Q: A leucine on one of the target's helices meets both helices of a 79-residue minibinder. The target is a putative pre-16S rRNA nuclease from Peptostreptococcaceae.

Target sequence: MRRILGLDIGDKRIGIAVSDLLGMMAQPLYTLTRKSTKEAINEIAEIIQKEDIKQVVVGLPKNMDSSEGIQAKRTRDFSQLLLEKTNSNIEIIYCDERLTSKMARQSLSHMKLAKAKEKKLIDTAAAVHILQGYLDSKK

Starting binder: GLTSREHKKILRKLRGEIAYFAANVKRLKDDGDYRALYEFHKEMLARSKAALAEFKRLHAEQRARHRAAGLDPSNSDLQ

The two are predicted to dock like this:
């Protein structure tokens, strides 16, 4: 089984996870701090090439009523740029995850108290959760 | 099946994942501000341990089948 990439795409940071070769566990990779969209796309494309990734699972931040707001549009726009950078050699799979939304709300409620390490930990955990949910759905 | 190199890589990654989640469980244990994150890491730690145990069981079964069939004369990295 090829490795699968999991992304939690935010405005400032992107949490990144990768699957094992058997698709059993989503493994934390790191959180990318965004400087520009172009640099973020390039960095993720390098991971895709290095790990021979053909599938990228992306968390889609929907409202509780399942509607899509501005954050979902930004996520889809980023994913389209990634497809273009990789010459459409990958498949983007969107996951609607409520636990990811709960962790985001909890992070927001503590945002002014949160340290940089905790923010990156939250983003990496979100990426792991997104990818693990996809892996579980394939079983 | 898996090559010996692939088998070692999966074991190393699962053990690393256990260590990662265990460290975060310890870091977050007494911090009520991050309870959802703490509970997530506890769950992932338990799943990682279960995944490692299952992977080891499958490997032991593969070795037993290969030994019974005369396919592996003694390589501990078999598969």
């Amino acid at each position: 089984m090829r490795r699968i990439l999991g992304l939690d795409i935010g405005d400032k940071r992107i949490g990144i996870a990768v699957s094992d070769l058997l698709g059993m566990m989503a493994q934390p990779l790191y959180t990318l701090t965004r400087k520009s969209t172009k640099e973020a796309i390039n960095e993720i494309a390098e991971i895709i090439q290095k790990e021979d990734i053909k599938q990228v699972v992306v968390g889609l931040p929907k409202n509780m009523d399942s509607s899509e707001g501005i954050q979902a549009k930004r996520t889809r726009d980023f994913s389209q740029l990634l497809l273009e950078k990789t010459n459409s050699n990958i498949e983007i799979i969107y996951c609607d995850e409520r636990l990811t939304s709960k962790m985001a709300r909890q992070s927001l409620s503590h945002m002014k108290l949160a340290k940089a390490k905790e923010k990156k930990l939250i983003d990496t955990a979100a990426a792991v959760h997104i990818l693990q949910g996809y892996l579980d759905s394939k079983k | 099946g898996l090559t010996s190199r692939e088998h070692k890589k999966i074991l190393r990654k699962l053990r690393g994942e256990i260590a990662y989640f265990a460290a975060n469980v310890k870091r977050l244990k007494d911090d009520g501000d991050y309870r959802a994150l703490y509970e997530f890491h506890k769950e992932m730690l338990a799943r990682s341990k279960a995944a490692l145990a299952e992977f080891k069981r499958l490997h032991a079964e593969q070795r037993a089948r290969h030994r019974a069939a005369g396919l592996d004369p003694s390589n501990s990295d078999l598969q």

How are mutations in this binder judged?

A: Each variant is compared with the parent, the best design so far. Structures and binding outcomes alike are computed predictions, with no assay behind them. That leucine is the target's Leu121, and the site also takes in a loop and strand running from Leu21 to Pro28.

Q: The binder's Tyr20, in helix 1, rests against the target's Pro28. Does the Tyr20Leu variant bind more tightly than the parent?

A: No, predicted binding is far weaker, and no reliable bound arrangement emerges. Leucine probably cannot replace the flat aromatic face that suits a proline ring.

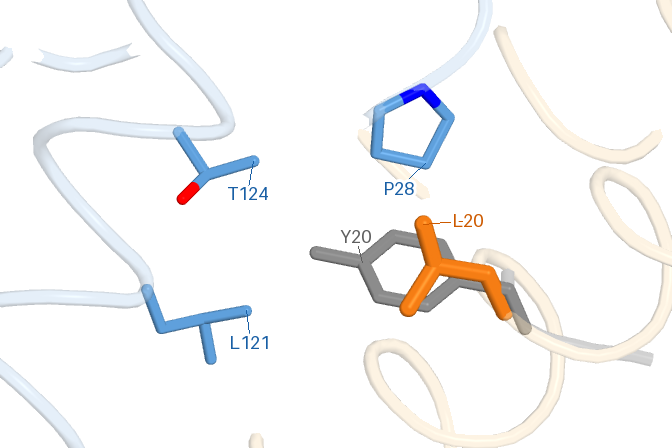
Tyr20Leu overlaid on the parent's pose, with the old side chain gray, the new one orange and target residues Pro28, Leu121 and Thr124 blue. Dashes in these pictures mark polar contacts in a single prediction; the discussion ignores those that don't recur across predictions.

Q: The binder's Glu17, also in helix 1, touches the target's Met25, Gln27 and Pro28. Is Glu17Phe an improvement?

A: No, it is predicted to be a large step backward. The binder's placement becomes uncertain, perhaps because a rigid ring is too bulky beside this strand.

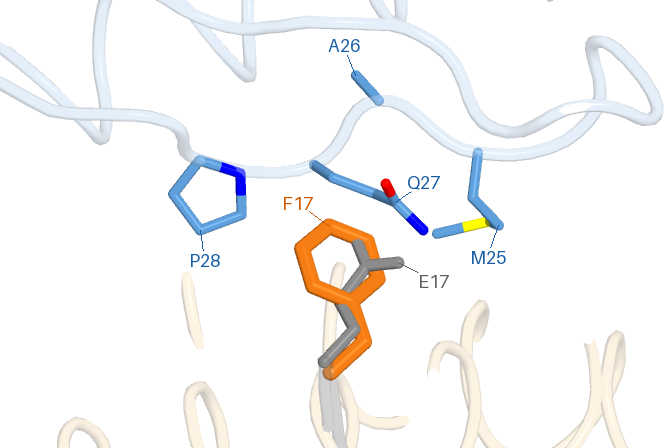
Glu17Phe beside target Met25, Ala26, Gln27 and Pro28.

Q: In binder helix 2, Phe40 lies against the target's Ala125, Val128 and His129. Does Phe40Tyr leave binding unchanged?

A: No, computed binding drops sharply, with no dependable docking. The added hydroxyl may crowd this largely nonpolar patch or be buried without a partner.

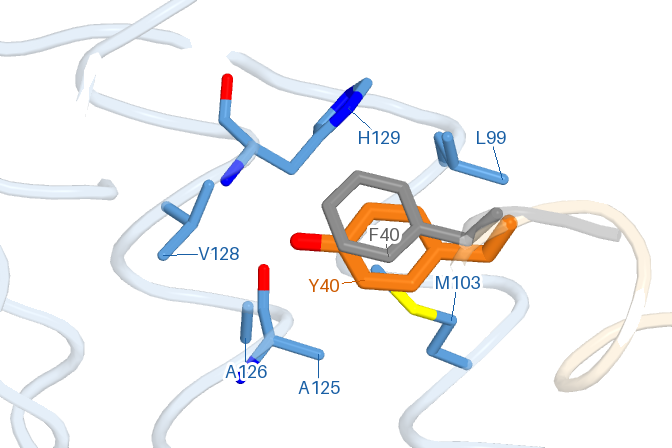
Phe40Tyr overlaid on the parent's pose, near target Ala125, Val128 and His129.

Q: Asn24 in binder helix 1 contacts the target's Leu121. What's the verdict on Asn24Thr?

A: Unfavorable: much weaker predicted binding. There is no trustworthy complex to inspect, and the old contact does not explain the loss.

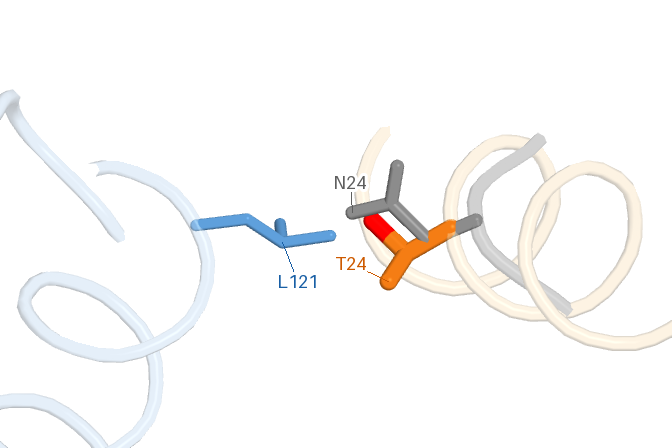
Asn24Thr overlaid on the parent's pose, beside target Leu121.

Q: Glu17Arg reverses the binder's charge against the target's Met25, Gln27 and Pro28. Is this variant a poorer binder?

A: Yes, a far poorer one in the prediction, with no settled position on the target. Arginine, like phenylalanine, may be too large here.

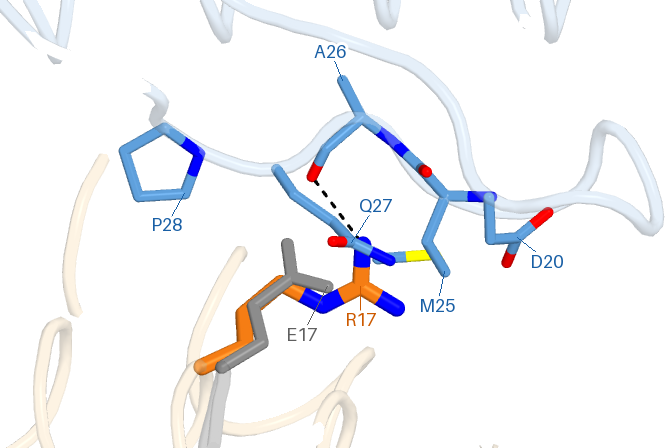
Glu17Arg near target Asp20, Met25, Gln27 and Pro28.

Q: Leu28, late in binder helix 1, only grazes the target's Leu121. Does Leu28Met tighten binding?

A: No, binding is expected to be much weaker, and the binder cannot be placed with confidence. So slight a contact hardly explains that, though leucine might also support the binder's own fold.

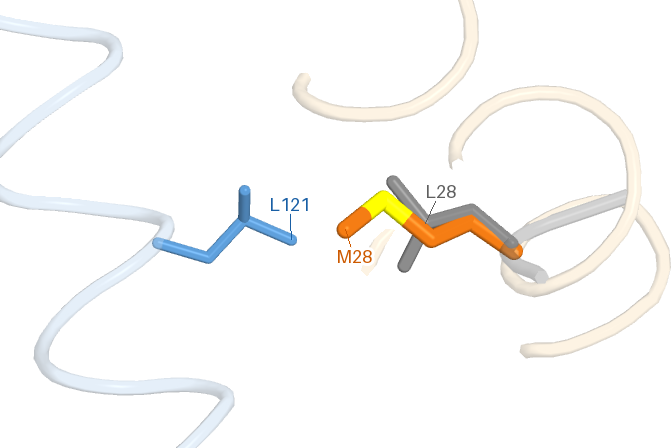
Leu28Met overlaid on the parent's pose, beside target Leu121.

Q: Leu37 in binder helix 2 nestles against the target's Leu121 and Ile122. Does Leu37Pro improve on the parent?

A: No, it is a major predicted setback, yielding no convincing complex. Proline offers less nonpolar reach and lacks a backbone NH, so it probably disturbs both contact and helix.

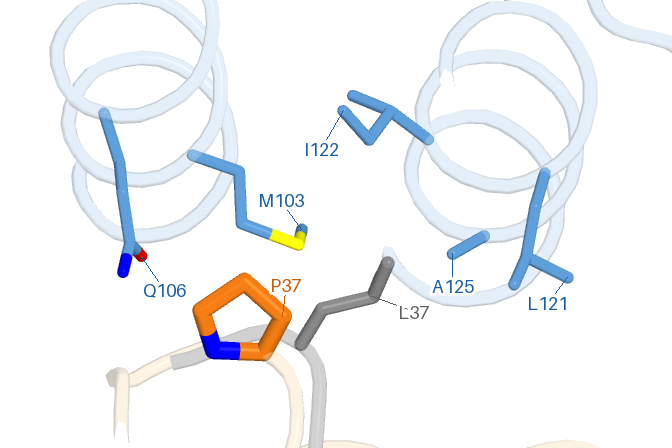
Leu37Pro overlaid on the parent's pose, near target Leu121, Ile122 and Ala125.

Q: Asp33, in the loop between the binder's helices, leans on the target's His110 and makes a backbone hydrogen bond to it. Is binding the same with Asp33Ser?

A: No, modelled binding goes down. Serine merely brushes the target's Ser107 and His110, and the binder's Asn24 loses contact with Leu121. Aspartate may hold the loop in a shape that allows the hydrogen bond.

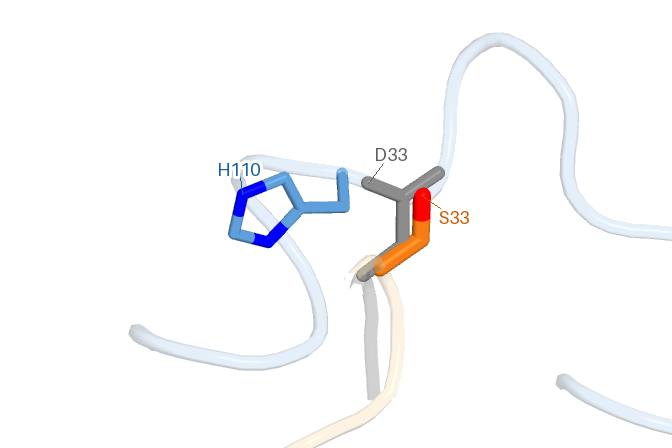
Asp33Ser beside target His110.

Q: In binder helix 1, Ile10 touches the target's Leu21 and Leu22, while Asn24 touches its Leu121. What's the verdict on Ile10Asn together with Asn24Thr?

A: Favorable: stronger predicted binding, and both mutations pass into the new parent. Asn10 sits against the target's Asp20 and Leu21, hydrogen bonding to Asp20 and the Leu21 backbone, while Thr24 keeps the Leu121 contact. Since Asn24Thr alone fares badly, the gain probably depends on Asn10 pairing with the loop's polar groups. Whether Thr24 helps alongside it is unresolved.

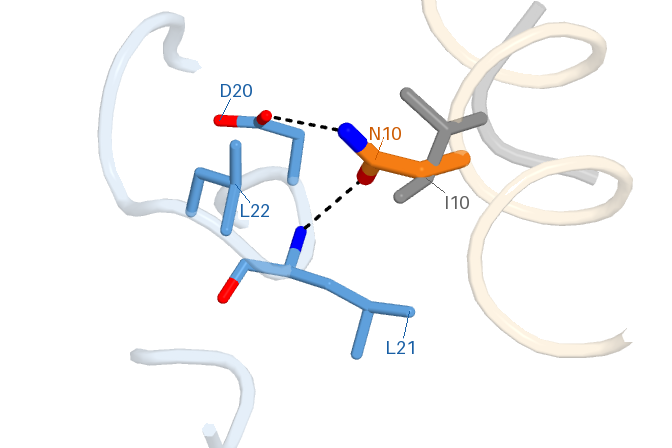
Ile10Asn beside target Asp20, Leu21 and Leu22.

Q: In this parent, Tyr20 covers the target's Pro28, and Leu28 rests on the target's Leu121. Does Tyr20Ala with Leu28Lys make a poorer binder?

A: Yes, much poorer by prediction, with no clear binding mode. Losing the ring and putting a charge beside a leucine could each hurt, but their effects cannot be separated.

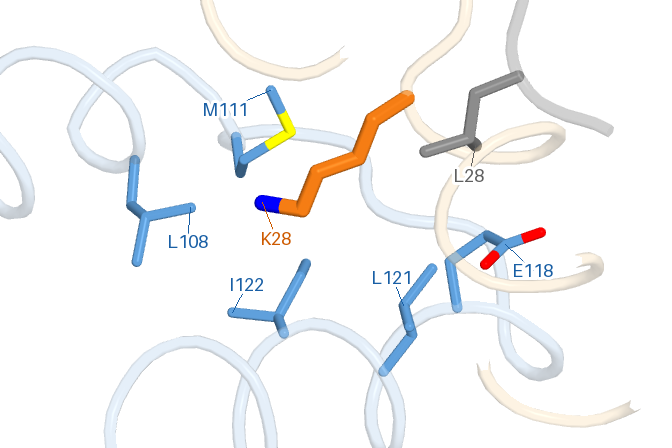
Leu28Lys overlaid on the parent's pose, near target Met111, Glu118, Leu121 and Ile122.

Q: The binder's Glu17 now touches the target's Met25 and Gln27 and hydrogen bonds to the Gln27 backbone. Does the Glu17Thr variant bind more tightly?

A: Yes, it is predicted to bind far more tightly, and it becomes the parent. Thr17 lies against Gln27 and hydrogen bonds to it, while the binder's Met44 gains contact with the target's Val128. A small, neutral polar group seems to fit better than glutamate, phenylalanine or arginine.

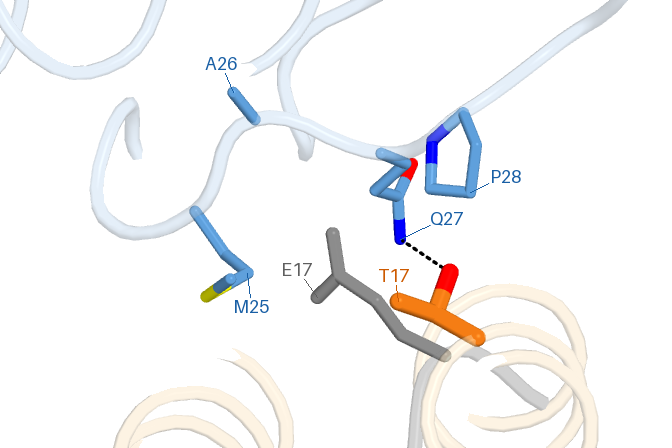
Glu17Thr beside target Met25, Ala26, Gln27 and Pro28.

Q: The binder's loop residue Tyr34 contacts the target's Ala114, Lys117 and Glu118 and hydrogen bonds to its Lys115 backbone. Is Tyr34Phe an improvement?

A: No, predicted binding is on par, so the parent keeps tyrosine. Phe34 retains Lys117 and Glu118 but loses Ala114 and the hydrogen bond. That bond appears dispensable, although contacts shifting elsewhere may compensate.

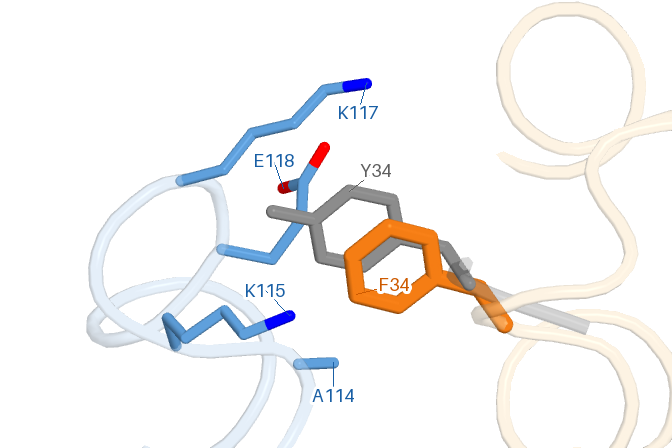
Tyr34Phe beside target Ala114, Lys115, Lys117 and Glu118.

Q: The binder's Leu37 now sits among the target's Met111, Leu121 and Ile122. Does Leu37Phe leave binding unchanged?

A: No, computed binding falls steeply. The ring keeps those neighbors and also reaches the target's Ser107, Leu108 and Ala125. However, the binder's Tyr34 loses Ala114 and Glu118, and its His41 loses Leu121. The larger side chain probably wedges nearby parts of the interface apart.

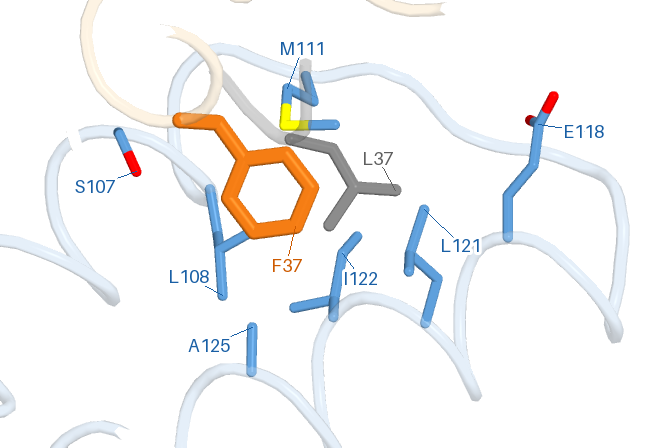
Leu37Phe among target Ser107, Leu108, Met111, Leu121, Ile122 and Ala125.

Q: His41 in binder helix 2 also touches the target's Leu121. What's the verdict on His41Trp?

A: Unfavorable: far weaker modelled binding. Tryptophan meets the target's Ala125 and Val128 instead. The binder's Tyr34 again loses Ala114 and Glu118, and its Ala51 leaves Met25, suggesting that the extra bulk shifts the binder on the target.

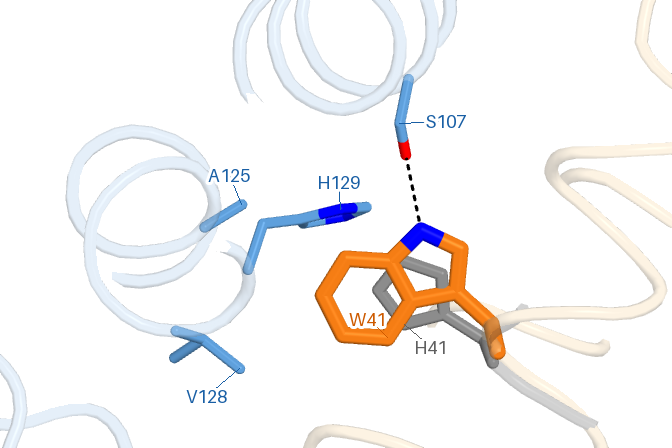
His41Trp near target Ser107, Ala125, Val128 and His129, with the parent overlaid on the new pose.

Q: Lys9 in binder helix 1 skims the target's Arg3 and Glu51, and Glu54 in helix 2 rests on the target's Met24. Is the variant with Lys9Gly and Glu54Arg a poorer binder?

A: No, it is predicted to be about equivalent, and neither mutation is kept. Gly9 makes no consistent target contact, while Arg54 still lies on Met24. Lysine probably contributes little, and either long side chain may serve at 54, though opposing effects could cancel.

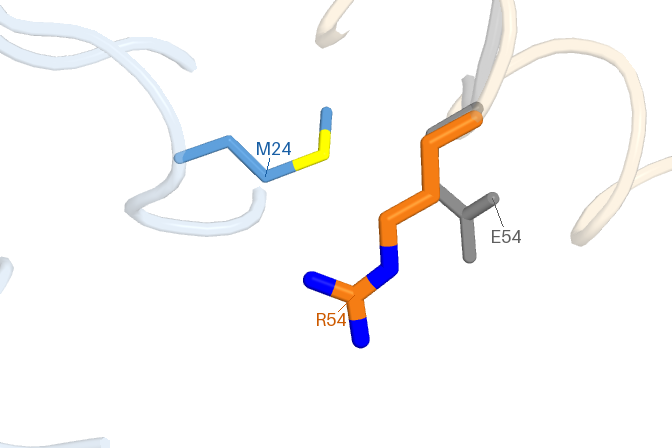
Glu54Arg beside target Met24.

Q: The binder's Thr17 touches and hydrogen bonds to the target's Gln27. Does Thr17Asp give tighter binding?

A: No, predicted binding is far weaker. Asp17 keeps both interactions, so these do not explain the drop. Partly burying a charge may be costly, which would also fit glutamate's poorer showing here.

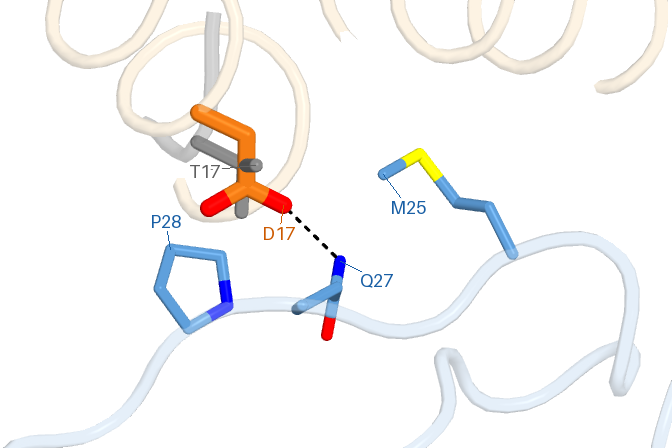
Thr17Asp beside target Met25, Gln27 and Pro28.

Q: The binder's Lys9 still makes only glancing contact with the target's Arg3 and Glu51. Is Lys9Glu an improvement?

A: Yes, a predicted improvement, and it is carried forward. Glu9 forms a salt bridge with Arg3, which apparently outweighs having the like-charged Glu51 nearby. The glycine variant's even result suggests that removing lysine is not enough.

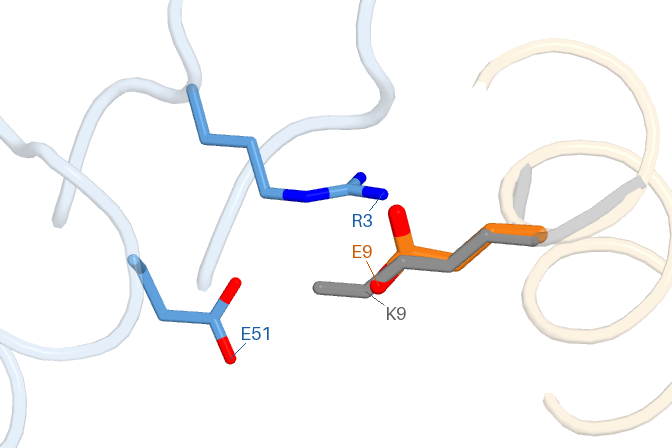
Lys9Glu beside target Arg3 and Glu51.

Q: Which design is best overall?

A: The one carrying Lys9Glu, Ile10Asn, Glu17Thr and Asn24Thr: GLTSREHKENLRKLRGTIAYFAATVKRLKDDGDYRALYEFHKEMLARSKAALAEFKRLHAEQRARHRAAGLDPSNSDLQ

It is predicted to bind far better than the start, with a confidently modelled interface. In this complex, Asn10 hydrogen bonds to the target's Arg3 and Leu21 backbone.

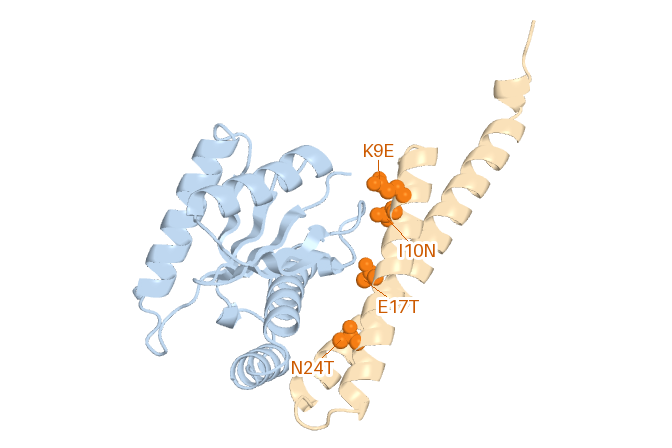
The whole final complex, with the target pale blue, the binder pale orange and side chains that differ from the start as orange spheres.

Q: What does this target want from a binder?

A: Along binder helix 1, the predictions favor matched polar groups: an acid at 9 for the target's Arg3, an amide at 10 for its Leu21 backbone, and a small, neutral hydrogen bonder at 17 for its Gln27. An aromatic ring at 20 suits the target's Pro28.

Around the target's Leu121, they favor keeping the binder's Leu28, Leu37 and His41, with Phe40 against the target's Ala125, Val128 and His129. Threonine at binder position 24 is supported only alongside Asn10. In the binder's loop, aspartate is preferred to serine at 33, and either tyrosine or phenylalanine serves at 34.

They disfavor charge or bulk at 17, methionine at 28, proline at 37, a hydroxyl at 40, and larger rings at 37 or 41. A side chain that touches more of this target can still lower predicted binding, probably by displacing its neighbors.